User: How does my starting design, an 83-residue minibinder, sit on the ubiquitin-like modifier HUB1?

Target: MALIEIIANDRLGQKVRVKCDSEDTVGDLKKLIAAQTGTKAEKIVLKKWYTIYKDHITLADYEINDGMSLEMQ

Starting design: SSEEEEEIRIAQFMVEDRFRGADEFAARLAPESRRRKEAEIAALKRRFEEIAGDADQLNALVRDLMDLSDEIIALLEAELAAQ

Predicted complex (target, then binder):
């Protein structure tokens, strides 16, 4: 278990800091973001440059590390 | 306040992270598009240097960098589709 903190930001300037486990999936991260923002997890898209992060892959497998910022839409 | 200082640090980190990606991906563009995007990136870097820890200006810069990122990606996709 490796606790990390991720920053998710959108085009309206919202920033969400989320503490999670690097072995969580992207889908798990979306659920954490949804809980903090009052949105629906299935409507969240997380991306960075060419990468649109898929729900079933872990943060560790994507090499998403502590302190990374991801774009959410 | 220390909360405002932390917001500024986060925004600065986001800006710097975006510049690294913009430099990397713009370098993959065809020569004319690359020249234009590199000039846009340089202008934004000068703007970043002029910002004196103002959270609102840093957040505006992050938004402009997100727009620039989208443009670079769209150009790269268009160039690949033309091959």
């Amino acid at each position: 278990m490796a606790l990390i903190e991720i920053i998710a930001n959108d085009r309206l300037g919202q920033k969400v800091r989320v503490k999670c486990d690097s072995e969580d999936t992207v889908g798990d991260l979306k659920k954490l973001i949804a809980a903090q923002t009052g949105t629906k997890a299935e409507k969240i898209v997380l991306k960075k440059w060419y990468t649109i992060y898929k729900d079933h892959i872990t943060l560790a497998d994507y090499e998403i590390n502590d302190g990374m910022s991801l774009e959410m839409q | 306040s220390s909360e405002e200082e932390e917001e500024i640090r986060i925004a600065q980190f986001m800006v710097e992270d975006r510049f690294r990606g913009a430099d990397e991906f713009a370098a993959r563009l065809a020569p004319e598009s690359r020249r234009r995007k590199e000039a846009e990136i340089a202008a934004l870097k000068r703007r970043f240097e002029e910002i004196a820890g103002d959270a609102d200006q840093l957040n505006a810069l992050v938004r402009d960098l997100m727009d620039l990122s989208d443009e670079i990606i769209a150009l790269l996709e268009a160039e690949l589709a033309a091959q």

Reply: The prediction cannot place it reliably, so its contacts are unknown. All structures and binding outcomes here are computed rather than measured.

User: Is binding tighter or looser after G to A at position 21, in the binder's first helix?

Reply: Looser, by prediction. Alanine generally suits helices, but this design has no dependable placement either, so contacts offer no explanation.

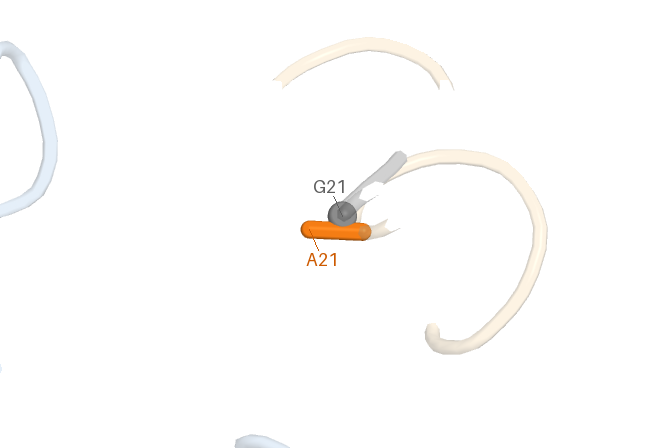
G to A at position 21, old binder overlaid on the new pose, with the old residue gray, the new orange, and no target residue (otherwise blue) near enough to draw. Only one of the repeated predictions is pictured each time, with dashes for its possible hydrogen bonds; the text counts only contacts that most of the models share.

User: Will HUB1 be bound less tightly after F to L at position 25 in helix 1 and M to R at position 66 in helix 3?

Reply: Yes, less tightly than by the start, in the model. The pair removes an aromatic ring and adds a charge, and the docking stays uncertain.

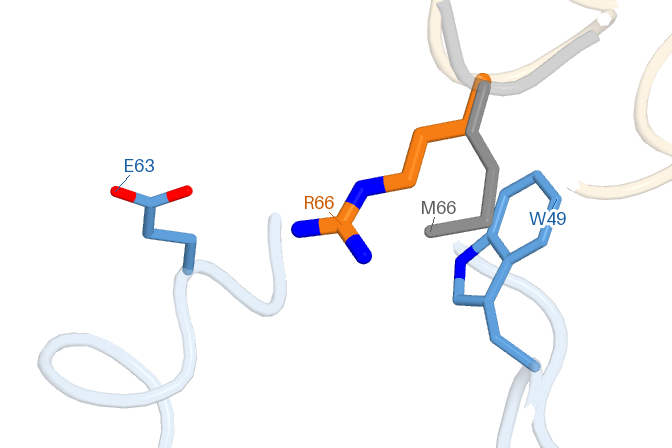
M to R at position 66, overlaid on the new pose, with target W49 and E63.

User: Would D to W at position 67 with D to P at position 70, both in helix 3, make a stronger or weaker candidate?

Reply: Weaker, the prediction suggests. Proline may disrupt the helix, but neither mutation is isolated and no contacts are reliable.

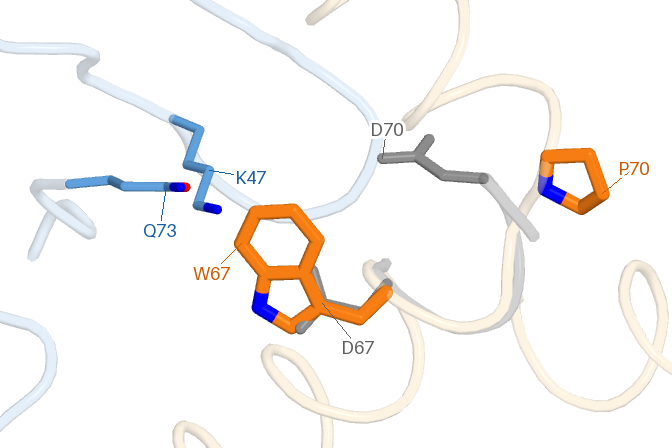
D to W at position 67 and D to P at position 70, overlaid on the new pose, with target K47 and Q73.

User: Do I to K at position 10 and A to M at position 22, in helix 1, reduce affinity?

Reply: Yes, computed affinity seems to decrease. The binder's placement is unresolved, and so is the cause.

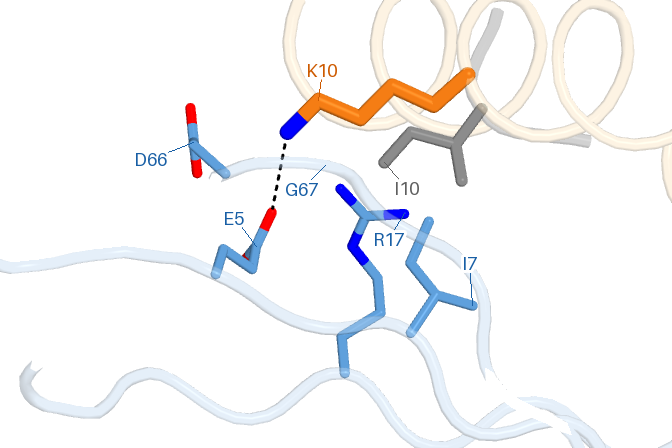
I to K at position 10, overlaid on the new pose, with target E5, I7, R17, D66 and G67.

User: Would ordering A to M at position 22 with D to R at position 70 give me a better binder?

Reply: No, it is expected to be worse. This pair reverses a charge on helix 3 without producing a clear binding mode.

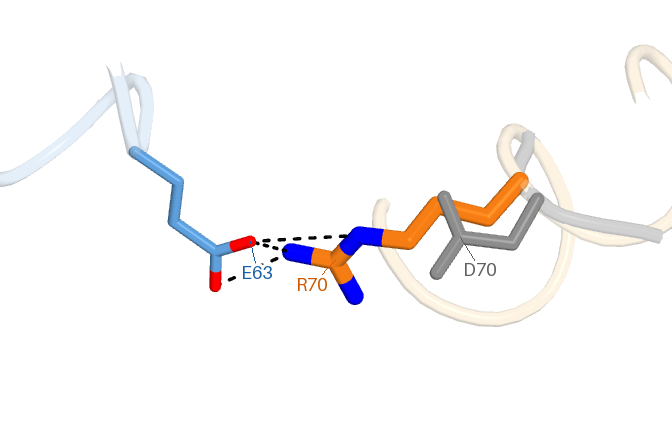
D to R at position 70, overlaid on the new pose, with target E63.

User: Tighter or looser after F to V at position 25 alone?

Reply: Looser, as modelled. Valine is smaller and less suited to helices, which might matter, though no trustworthy interface shows it.

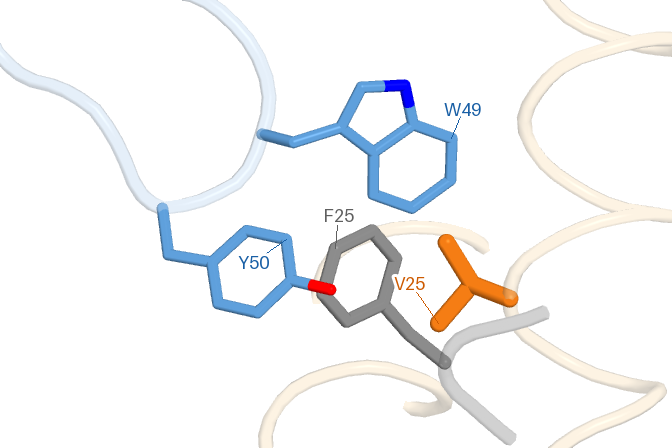
F to V at position 25, with target W49 and Y50.

User: Is HUB1 held less tightly if F to V at position 25 comes with M to T at position 14, also in helix 1?

Reply: Yes, predicted binding is weaker than the start's, with the docking still unsettled. Both new side chains branch near the backbone, possibly destabilizing the helix.

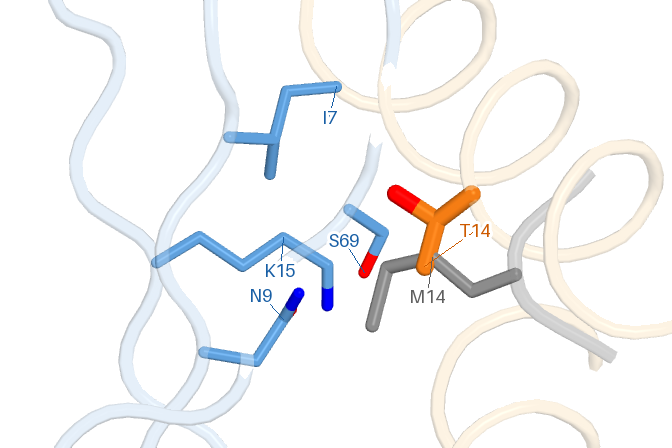
M to T at position 14, with target I7, N9, K15 and S69.

User: Is E to Y at position 6, early in helix 1, plus F to L at position 25 a stronger or weaker candidate?

Reply: Weaker, it seems from the model, which gives no dependable contacts to blame on either mutation.

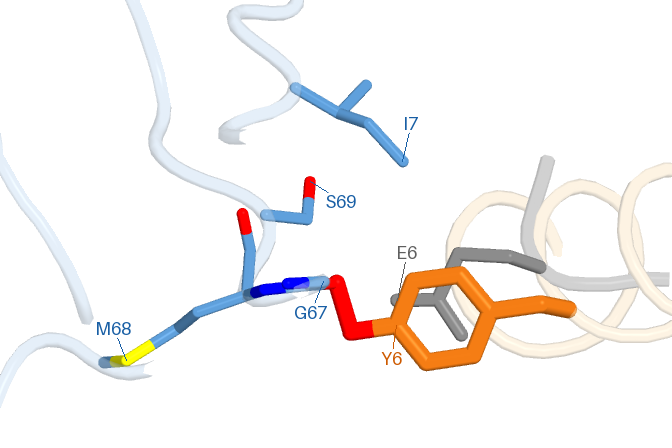
E to Y at position 6, overlaid on the new pose, with target I7, G67, M68 and S69.

User: Does affinity drop with F to S at position 13 in helix 1 and S to L at position 69 in helix 3?

Reply: Yes, predicted affinity drops. One helix loses a hydrophobic side chain and the other gains one, but the complex is too uncertain to interpret.

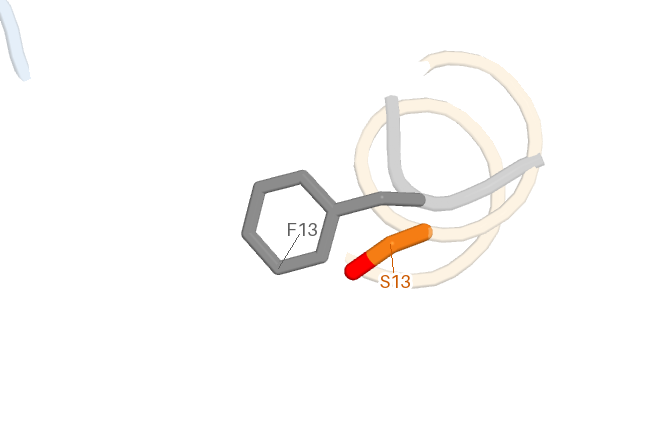
F to S at position 13, overlaid on the new pose, with no target residue near enough to draw.

User: Would ordering D to N at position 70 get me a better binder?

Reply: No, a worse one by prediction. Removing this charge leaves the placement in doubt, and the start remains the running best.

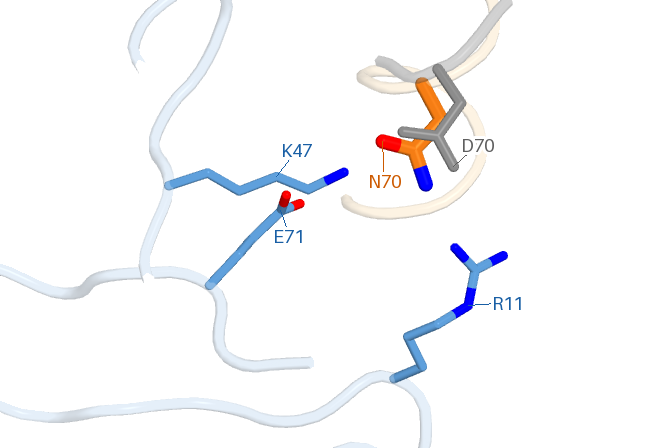
D to N at position 70, with target R11, K47 and E71.

User: Tighter or looser after R to Y at position 18 and F to Y at position 25, both in helix 1?

Reply: Neither old residue has known contacts. Predicted binding is tighter, and this design becomes the running best.

The binder now has a defined position. Its Y18 lies against target W49 and E71 and hydrogen-bonds to E71, while its Y25 rests on target W49 and Y50. Tyrosine plausibly suits this aromatic loop and its polar edge by offering both a ring and a hydroxyl. The mutations come together, so neither gets sole credit.

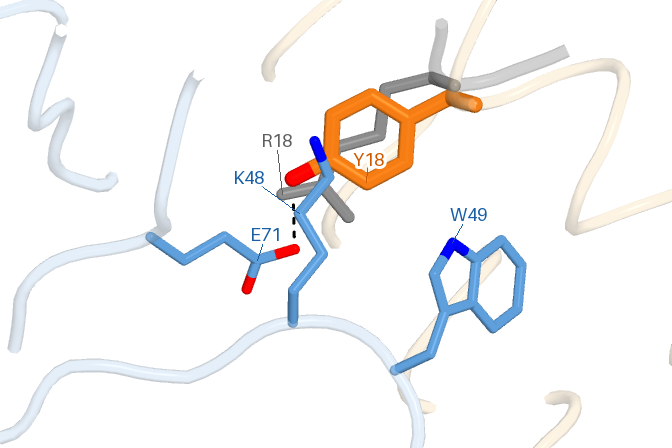
R to Y at position 18, with target K48, W49 and E71.

User: Keeping both tyrosines, will HUB1 be bound less tightly after I to M at position 73?

Reply: Binder I73, in helix 3, touches target W49 and Y50. Yes, the model has it bound less tightly. Methionine reaches the same rings, and the backbone of binder M66 gains a hydrogen bond to target R11, so the contacts do not explain the loss. Perhaps the more rigid isoleucine fits better.

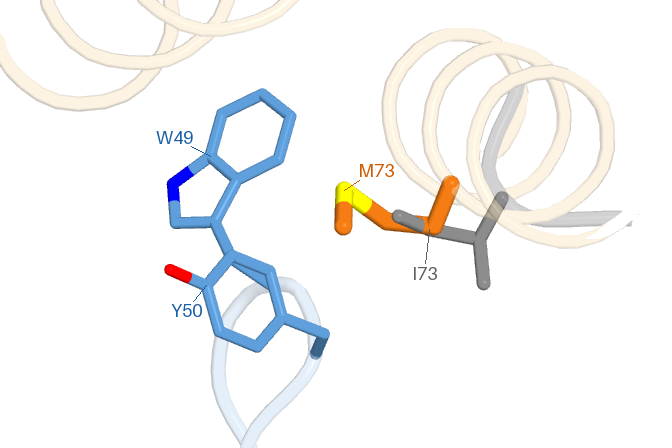
I to M at position 73, with target W49 and Y50.

User: Would D to W at position 17 be a stronger or weaker candidate?

Reply: Binder D17, in helix 1, forms a salt bridge with target K48. The variant is predicted to be far weaker and can no longer be placed reliably. The lost charge pair, the added bulk, or both could be responsible.

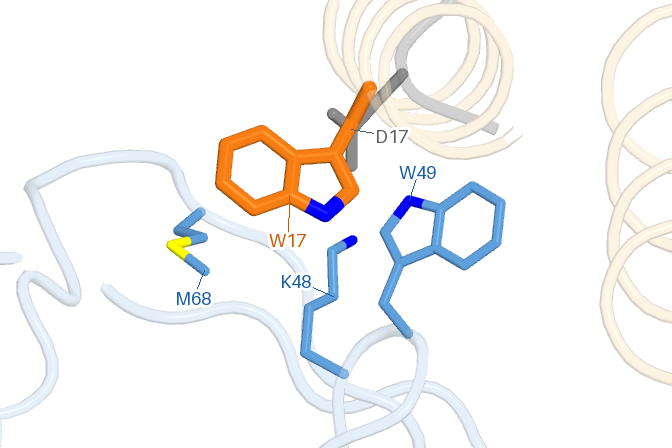
D to W at position 17, with target K48, W49 and M68.

User: Does L to R at position 76 reduce affinity?

Reply: Binder L76, in helix 3, leans on target Y50. No, computed affinity rises greatly, and R76 joins the running best. Arginine also lies against Y50, so the contacts alone do not account for the gain. Its flat, positively charged tip may interact favorably with the aromatic ring.

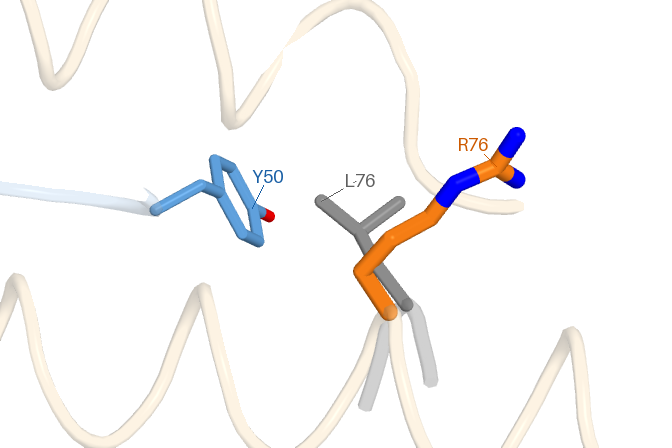
L to R at position 76, with target Y50.

User: Would ordering D to K at position 70 improve on what I have now?

Reply: Binder D70 makes salt bridges with target R11 and K47, though it sits near the target's negative E71. No, a much worse binder is predicted, and the defined docking disappears. Lysine probably trades two attractions for repulsions, outweighing any benefit near E71.

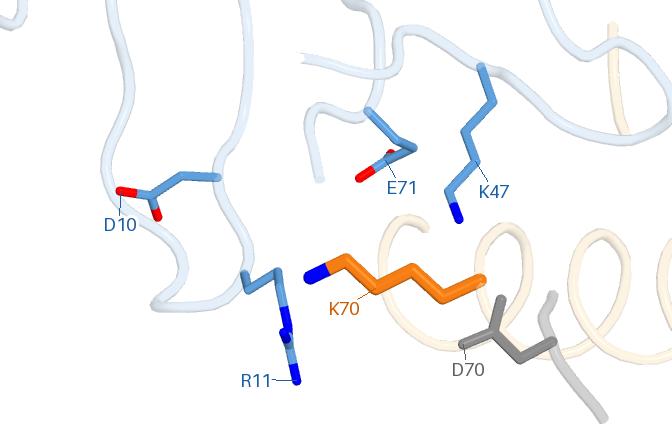
D to K at position 70, with target D10, R11, K47 and E71.

User: Tighter or looser after M to E at position 14 and E to A at position 32?

Reply: Binder M14 touches target N9, K15 and S69, while binder E32, in helix 2, has no consistent target contact. Modelled binding is much tighter, so both mutations enter the running best.

E14 hydrogen-bonds to target N9 and S69, stays against S69, and forms a salt bridge with K15. A32 has no lasting contact. Elsewhere, binder M66 gains packing with target N9, and binder Y18 loses its packing with target E71 but keeps the hydrogen bond. Glutamate plausibly matches this polar patch better than methionine, though its effect is not separated from that of A32.

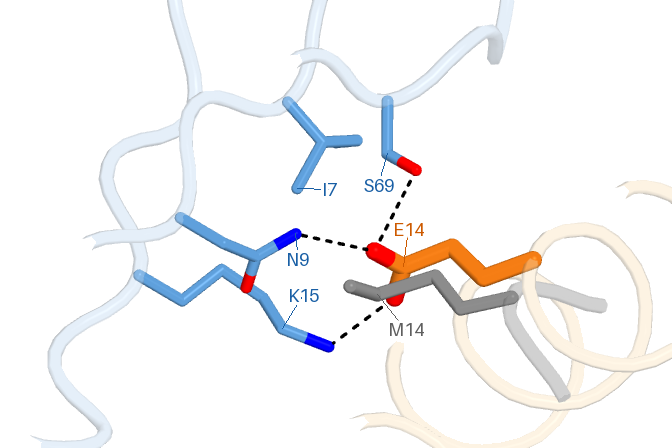
M to E at position 14, with target I7, N9, K15 and S69.

User: Which design is best overall?

Reply: The one carrying E14, Y18, Y25, A32 and R76. It has a confidently modelled interface and is predicted to bind far better than the start.

Final design: SSEEEEEIRIAQFEVEDYFRGADEYAARLAPASRRRKEAEIAALKRRFEEIAGDADQLNALVRDLMDLSDEIIALREAELAAQ

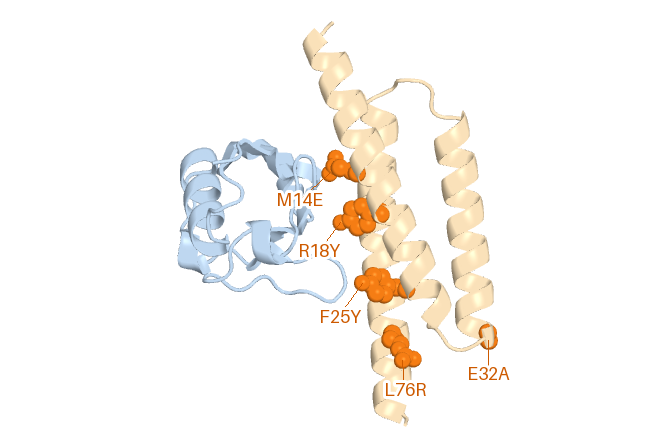
The final complex, with the target pale blue, the binder pale orange, and side chains that differ from the start as orange spheres.

User: What does HUB1 want from a binder?

Reply: The predictions favor covering the target's W49 and Y50 from helices 1 and 3. The binder does this with tyrosines at 18 and 25, isoleucine at 73 and arginine at 76, supported by its A22, S69 and I72.

They also favor acidic side chains facing the target's basic ones: binder E14 with target K15, D17 with K48, and D70 with R11 and K47. Binder E6 and D67 pair with target R17 and R11, and binder I10, F13 and M66 add packing, though none of these five is mutated alone.

They disfavor tryptophan at 17, methionine at 73 and valine at 25. Every design that replaces the aspartate at 70 is also predicted to bind worse, with lysine there especially costly.